# A nanobody against the K structural protein

The surface that the nanobody covers on the K structural protein combines loops near the start of the chain with strands and loops near its end. All structures and all gains, losses or ties described here come from computation, not measurement.

Target sequence: MDLNLKVESFTQDRRDWLGSAHGTDAPVSVTLDVSKFTKATHYPDGYIKSGLPLGKITTGGKYGPYDDTATDGRQTLVGFLFTAQDVDARKVASTSVVGSMLIHCFIREAKLPVAVDAAGKTDVAGRIIFV

Starting nanobody: QVQLVETGGGSVQAGDSLTLSCAASERLEDIDLMGWYRQVPGKEREPVAALDLDTDKINYADSVEGRFTISRDNAKNTMYLRMSSLKPEDTAVYYCAATRILSEYSVYFYWGQGTQVTVSS

Structure prediction before any mutation:
Amino acid sequence: MDLNLKVESFTQDRRDWLGSAHGTDAPVSVTLDVSKFTKATHYPDGYIKSGLPLGKITTGGKYGPYDDTATDGRQTLVGFLFTAQDVDARKVASTSVVGSMLIHCFIREAKLPVAVDAAGKTDVAGRIIFV
Amino acid sequence: QVQLVETGGGSVQAGDSLTLSCAASERLEDIDLMGWYRQVPGKEREPVAALDLDTDKINYADSVEGRFTISRDNAKNTMYLRMSSLKPEDTAVYYCAATRILSEYSVYFYWGQGTQVTVSS
Repeated sequence: MDLNLKVESFTQDRRDWLGSAHGTDAPVSVTLDVSKFTKATHYPDGYIKSGLPLGKITTGGKYGPYDDTATDGRQTLVGFLFTAQDVDARKVASTSVVGSMLIHCFIREAKLPVAVDAAGKTDVAGRIIFV
Repeated sequence: QVQLVETGGGSVQAGDSLTLSCAASERLEDIDLMGWYRQVPGKEREPVAALDLDTDKINYADSVEGRFTISRDNAKNTMYLRMSSLKPEDTAVYYCAATRILSEYSVYFYWGQGTQVTVSS
């Protein structure tokens, strides 16, 4: 049994990328496939930051970081990670992390942890406005 | 703690113009972002327009870009949505929304009660 059950504070996790409350009371539950994330890029401090752009992996239905060069479904932006997710807890031998995703919101573009390109903005047009 | 009151809704004909107002109980200088959503009964609220009150950056939903204009009057603590070339599919309850960012880690959200816009024909 992994004894790292202490909930570490994510007080360093910035939330000022989020510009509106719409959808925050009913975010979509998602399973993140940690194998699609890179420590240096996505969780250098041991947690995946809120506001990370997400795409859905067609096979199996898990989610990973939006990547417009991918061919597994992640090339299409679906939403943004609502709460930071601890992944250094892989001491519990899990390659999956359960989280939540926002699909309707205003996004403060300059505050995102990872930038979204024009193709990604087009993918969410109609439900997300970038400012 | 921020109160938002929408006014200016009503019934108009396709092609008409209408201006909505959102009066805030706080100074707009103390609010970070404001915007408009709309909702057709039985559907999710959808974003219409957003205004960053610190930078004056504005963006619109594709369905209204070129027809709607968001603006503000700090002296009246009021944000506006000028809607022109209205279409029947613009019929909805329009909601004002505001966001106050106290720190990188503390963000607060507010909604108005909504105002009905009906576009006939």

Numbering runs sequentially along each chain, without an antibody numbering scheme. Residues belong to the nanobody unless marked as the target's. Each variant is built on, and compared with, the baseline, the best design so far.

## The nanobody's three loops

What do L33E in CDR1 and Y105S in CDR3 do? Predicted affinity is lower. Neither the starting design nor this variant has a reliable placement on the target, so contacts cannot explain the difference.

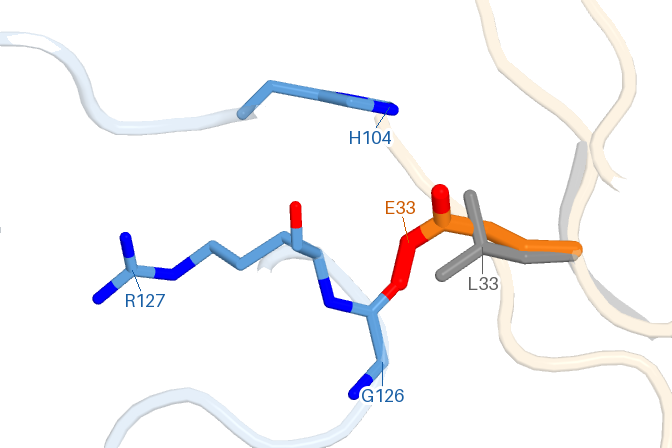
L33E near target H104, G126 and R127, with the old binder laid onto the new pose; close-ups show old side chains in gray, new ones in orange and target residues in blue. Here and below, any dashes link polar atoms that lie close in one sampled model; a bond that most other predictions lack is treated as absent in the text.

How do D52K and N59V in CDR2 fare with V107E in CDR3? The variant comes out behind in the prediction. It reverses one charge and adds another, but its position on the target remains uncertain.

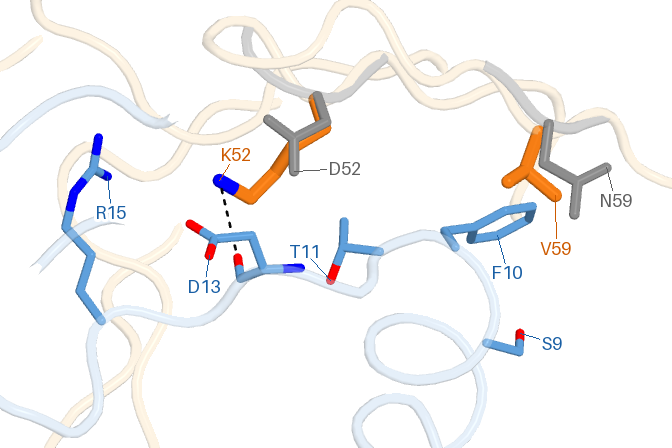
N59V and D52K near target F10, D13 and R15, with the old binder laid onto the new pose.

What follows from G35D in CDR1 and Y105G in CDR3? Predicted affinity is lower. One site gains an acid and the other loses its ring, with no dependable model of what either touches.

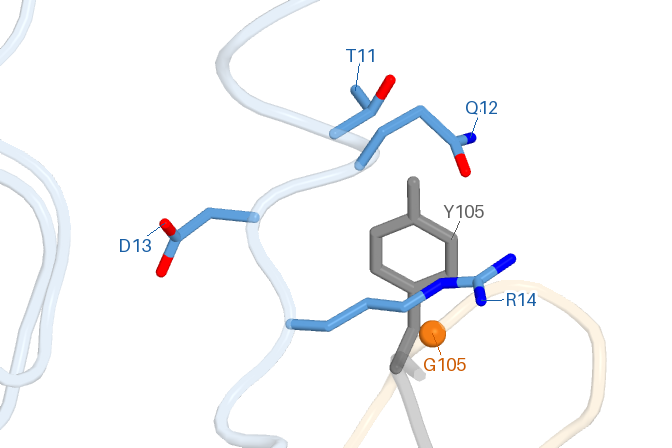
Y105G near target T11, Q12, D13 and R14.

What if CDR3 takes I101R, E104Y and F109W? This combination comes out behind in the prediction. All three side chains grow, and the complex is still too uncertain to interpret.

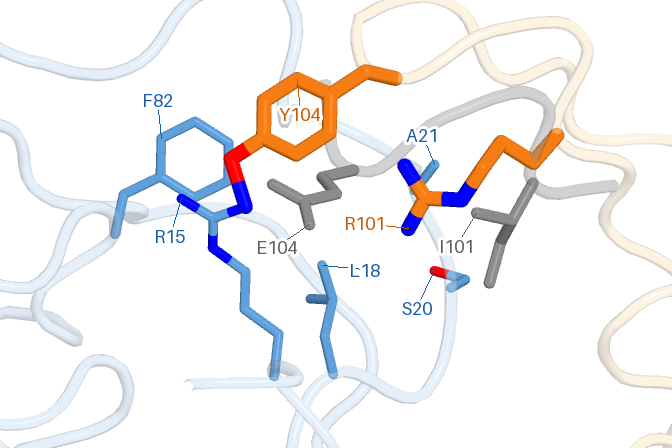
E104Y and I101R near target R15, L18 and F82, with the old binder laid onto the new pose.

How does the pair L33N and Y105N compare? Its predicted affinity is lower. Small polar amides replace a leucine and an aromatic ring, again without a settled binding mode.

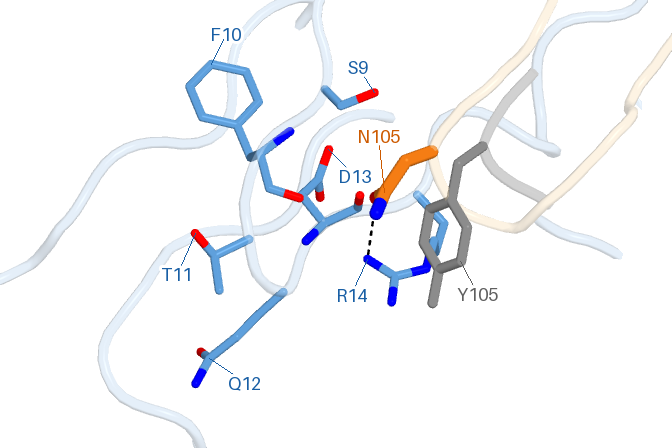
Y105N near target residues S9 through R14.

What about K57W and N59I in CDR2, with F109Y in CDR3? The prediction puts the variant behind. CDR2 becomes more hydrophobic, yet no trustworthy interface emerges.

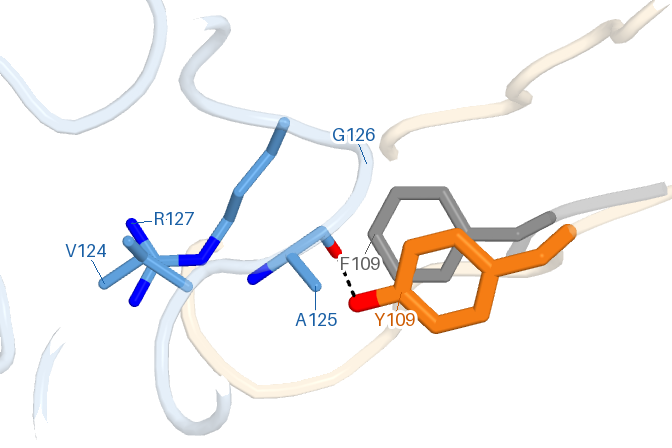
F109Y near target V124, A125, G126 and R127, with the old binder laid onto the new pose.

What comes of L33M, N59F and F109S, one in each loop? Predicted affinity is lower, and the placement is too doubtful to say why. The starting design remains the baseline.

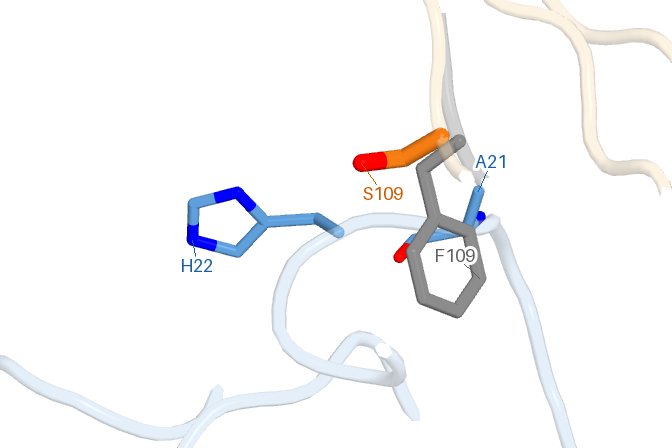
F109S near target A21 and H22, with the old binder laid onto the new pose.

How does L33V fare with R100V and E104P in CDR3? Predicted affinity is much higher, and all three substitutions enter the baseline. A well-defined complex now appears. V33 rests against target G19 and R108, while V100 makes no lasting contact. P104 lies against target R14, and its backbone hydrogen-bonds to the backbone of target R15 and D16. Proline may hold CDR3 in a shape suited to this pairing, though no substitution can be credited alone.

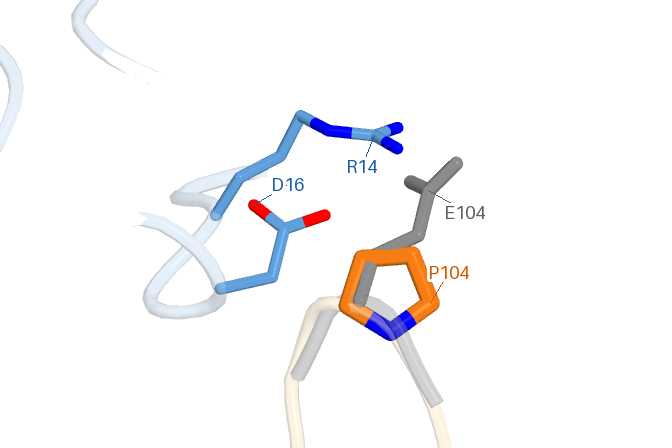
E104P beside target R14 and D16.

What happens with D54Q and N59A in CDR2, plus F109L? The variant comes out far behind in the prediction. N59 lies against target I129 and hydrogen-bonds to the backbone of target F130, whereas alanine only grazes that strand. L109 keeps target S20 and A21 but loses target L18, which the larger ring reaches. Position 54 has no stable contact either way.

Elsewhere, D52 loses target V131, while Y37 gains a hydrogen bond to the target F106 backbone and P47 meets target I128. These gains apparently cannot offset the losses.

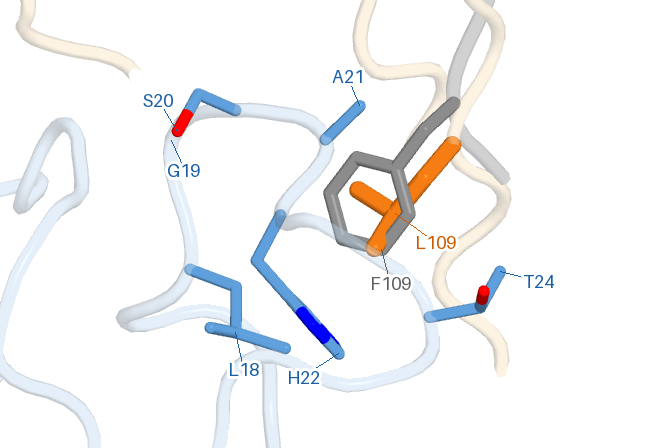
F109L beside target L18, S20, A21 and neighboring residues.

What is the effect of L51W in CDR2 and L102P in CDR3? The pair comes out ahead in the prediction and is carried forward. Position 51 only brushes target V131 before and after, and position 102 stays clear of the target. The new contact is between A50 and target I129. The benefit may therefore be indirect, through loop shape, but the contacts leave it largely unexplained.

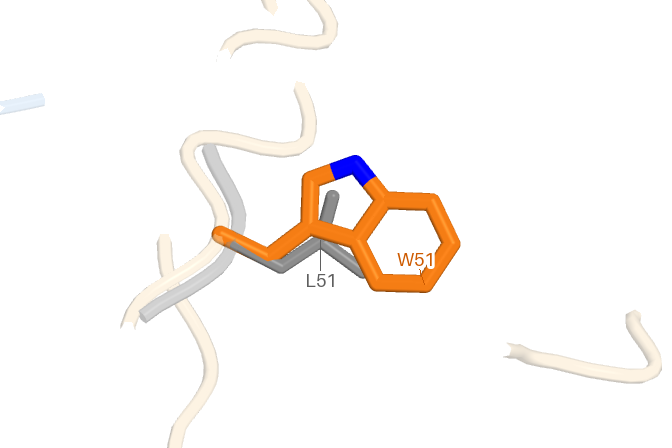
L51W, with no target residue close enough to draw.

## CDR2 and CDR3 against the target's strands and loops

Where do A50G, D52Y and I101R leave the design? Predicted affinity is much lower, and the complex is no longer reliably placed. In the baseline, A50 sits against target F106 and I129, D52 forms a salt bridge with target R108, and I101 touches target D16 and R108. The variant removes a methyl group and an acid while putting a positive charge near that arginine. Any of these could contribute.

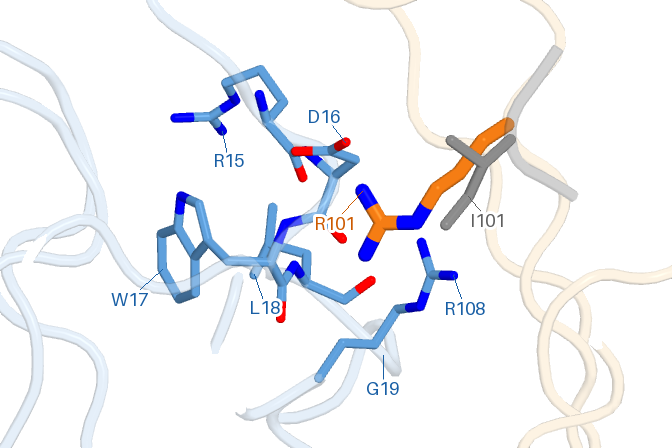
I101R near target D16 and R108, with the variant laid onto the earlier design's pose.

What if CDR2 takes D52N, K57Y and N59L? The prediction places it far behind, with no dependable pose. The baseline has salt bridges from D52 to target R108 and from K57 to target E109, plus the hydrogen bond from N59 to target F130. The replacements carry neither charge, and leucine's side chain cannot hydrogen-bond, so this face probably depends on polar partners.

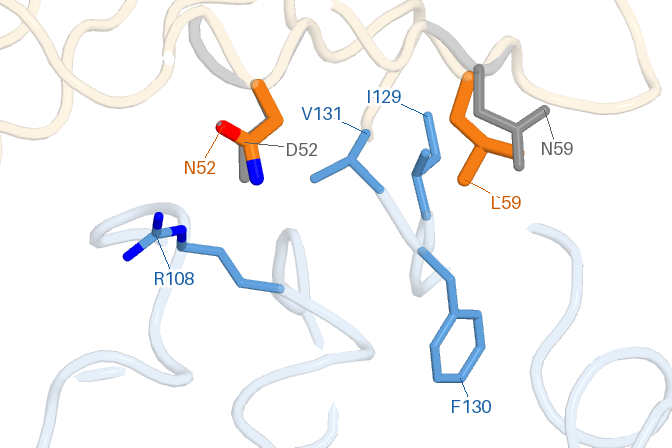
N59L and D52N near target R108, I129, F130 and V131, with the variant laid onto the earlier design's pose.

How does CDR3 respond to T99D, Y105F and F109G? Predicted affinity is much lower, and the placement becomes uncertain. In the baseline, T99 hydrogen-bonds to the target G19 backbone, Y105 hydrogen-bonds to target Q12, and F109 covers target L18, S20 and A21. Removing both hydroxyl groups and the ring at 109 plausibly loosens the hold along this target loop.

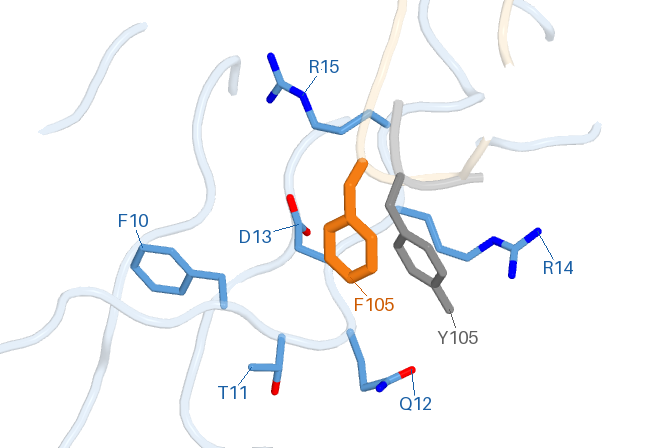
Y105F near target Q12, D13 and R14, with the variant laid onto the earlier design's pose.

And if Y105F is paired with A50P? This variant also comes out far behind in the prediction, without a credible pose. Phenylalanine keeps a ring that could lie along target Q12, D13 and R14, but lacks the hydroxyl. Proline could distort the backbone beside target F106 and I129. The two effects cannot be separated.

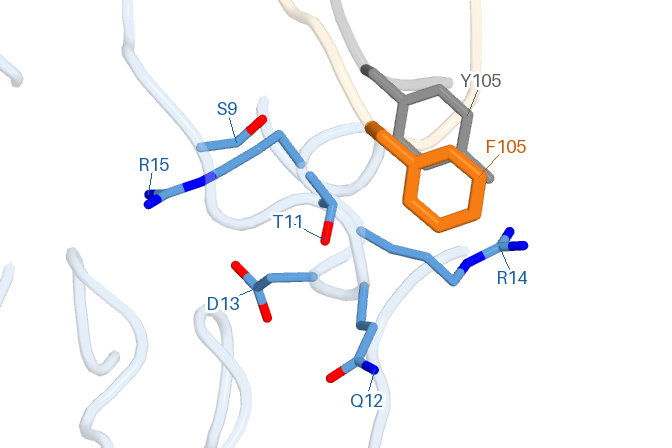
Y105F near target Q12, D13, R14 and R15.

What results from K57F, N59I and Y105Q? Predicted affinity is much lower, and the binding mode is again unresolved. K57F removes the charge facing target E109, and N59I removes the amide facing target F130. Glutamine at 105 can still hydrogen-bond but offers no flat ring. Both loops may lose support.

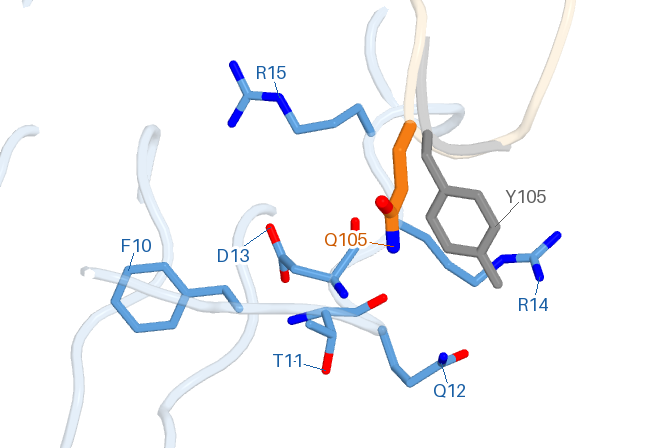
Y105Q near target Q12, D13 and R14, with the variant laid onto the earlier design's pose.

## Around target R14, D16 and R108

What if V33L, W51L and P104E restore three starting residues? The variant comes out far behind in the prediction, although it still has a defined pose. E104 keeps the backbone hydrogen bonds and adds a salt bridge to target R14. L33 additionally reaches target F106, and Y105 reaches target T11.

However, L51 no longer brushes target V131, and E44, P47 and A50 lose target H104, G126 and I129, respectively. The nanobody may sit less well overall, so an added salt bridge is no guarantee of improvement.

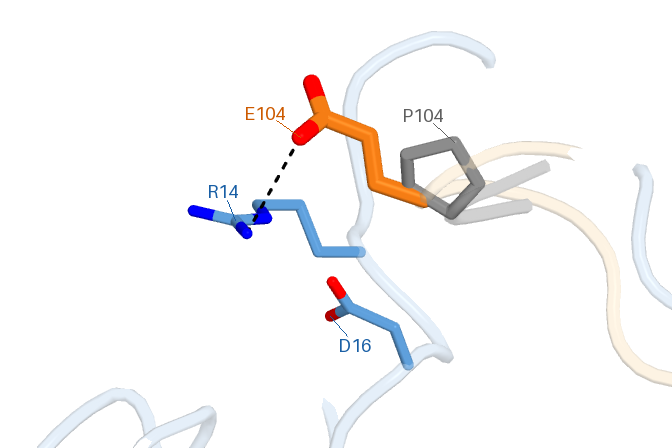
P104E beside target R14 and D16.

How does P104E do alongside F109Y? Predicted affinity is lower. E104 again keeps the backbone pairing and bridges to target R14, but here it also lies close to the like-charged target D16. Y109 covers the same residues as phenylalanine, while W111 loses target A21 and E44 gains target H22. Both variants restoring glutamate are consistent with a preference for rigid, uncharged proline, though neither isolates it.

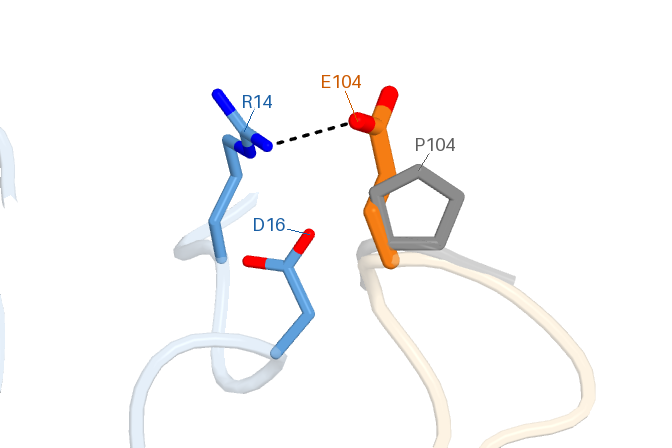
P104E with target R14 and D16.

What do E29D in CDR1, D54E in CDR2 and S106Y in CDR3 bring? The variant comes out ahead in the prediction, and all three substitutions are kept. D54 hardly reaches target R108, whereas glutamate, one methylene longer, forms a salt bridge with it. E44 also comes to rest against target H22. Positions 29 and 106 make no lasting contact before or after, so D54E is the likeliest explanation, though it is not tested alone.

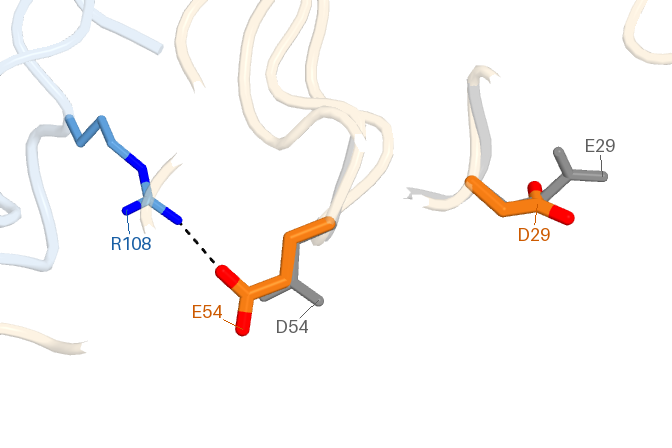
D54E and E29D, with target R108.

## What this surface asks of a binder

The best design carries E29D, L33V, L51W, D54E, R100V, L102P, E104P and S106Y. It comes out far ahead of the start in the prediction, with a confidently modelled interface.

Final nanobody: QVQLVETGGGSVQAGDSLTLSCAASERLDDIDVMGWYRQVPGKEREPVAAWDLETDKINYADSVEGRFTISRDNAKNTMYLRMSSLKPEDTAVYYCAATVIPSPYYVYFYWGQGTQVTVSS

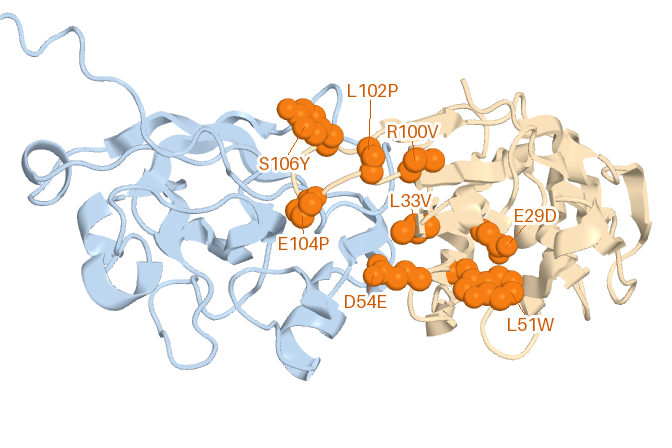
The final complex, with the target in pale blue, the binder in pale orange and side chains that differ from the start as orange spheres.

Since substitutions always come in groups, the preferences at single positions are inferences. Around target R108, the predictions favor acids at 52 and 54, with hydrophobic V33 and I101 alongside. On target F106 and I129 through V131, they favor small A50, a hydrogen-bonding amide at 59 and lysine at 57.

Along the target loop from Q12 to A21, they favor T99 for its hydrogen bond, proline at 104 for the backbone pairing, tyrosine at 105 and phenylalanine at 109. Framework residues complete the modelled interface, with Y37, E44, R45 and W111 around target H22 and P47 against target F106 and I129.

The predictions argue against removing the acid at 52, making 57 and 59 hydrophobic, shrinking the rings at 105 and 109, or placing an acid at 104 beside target D16.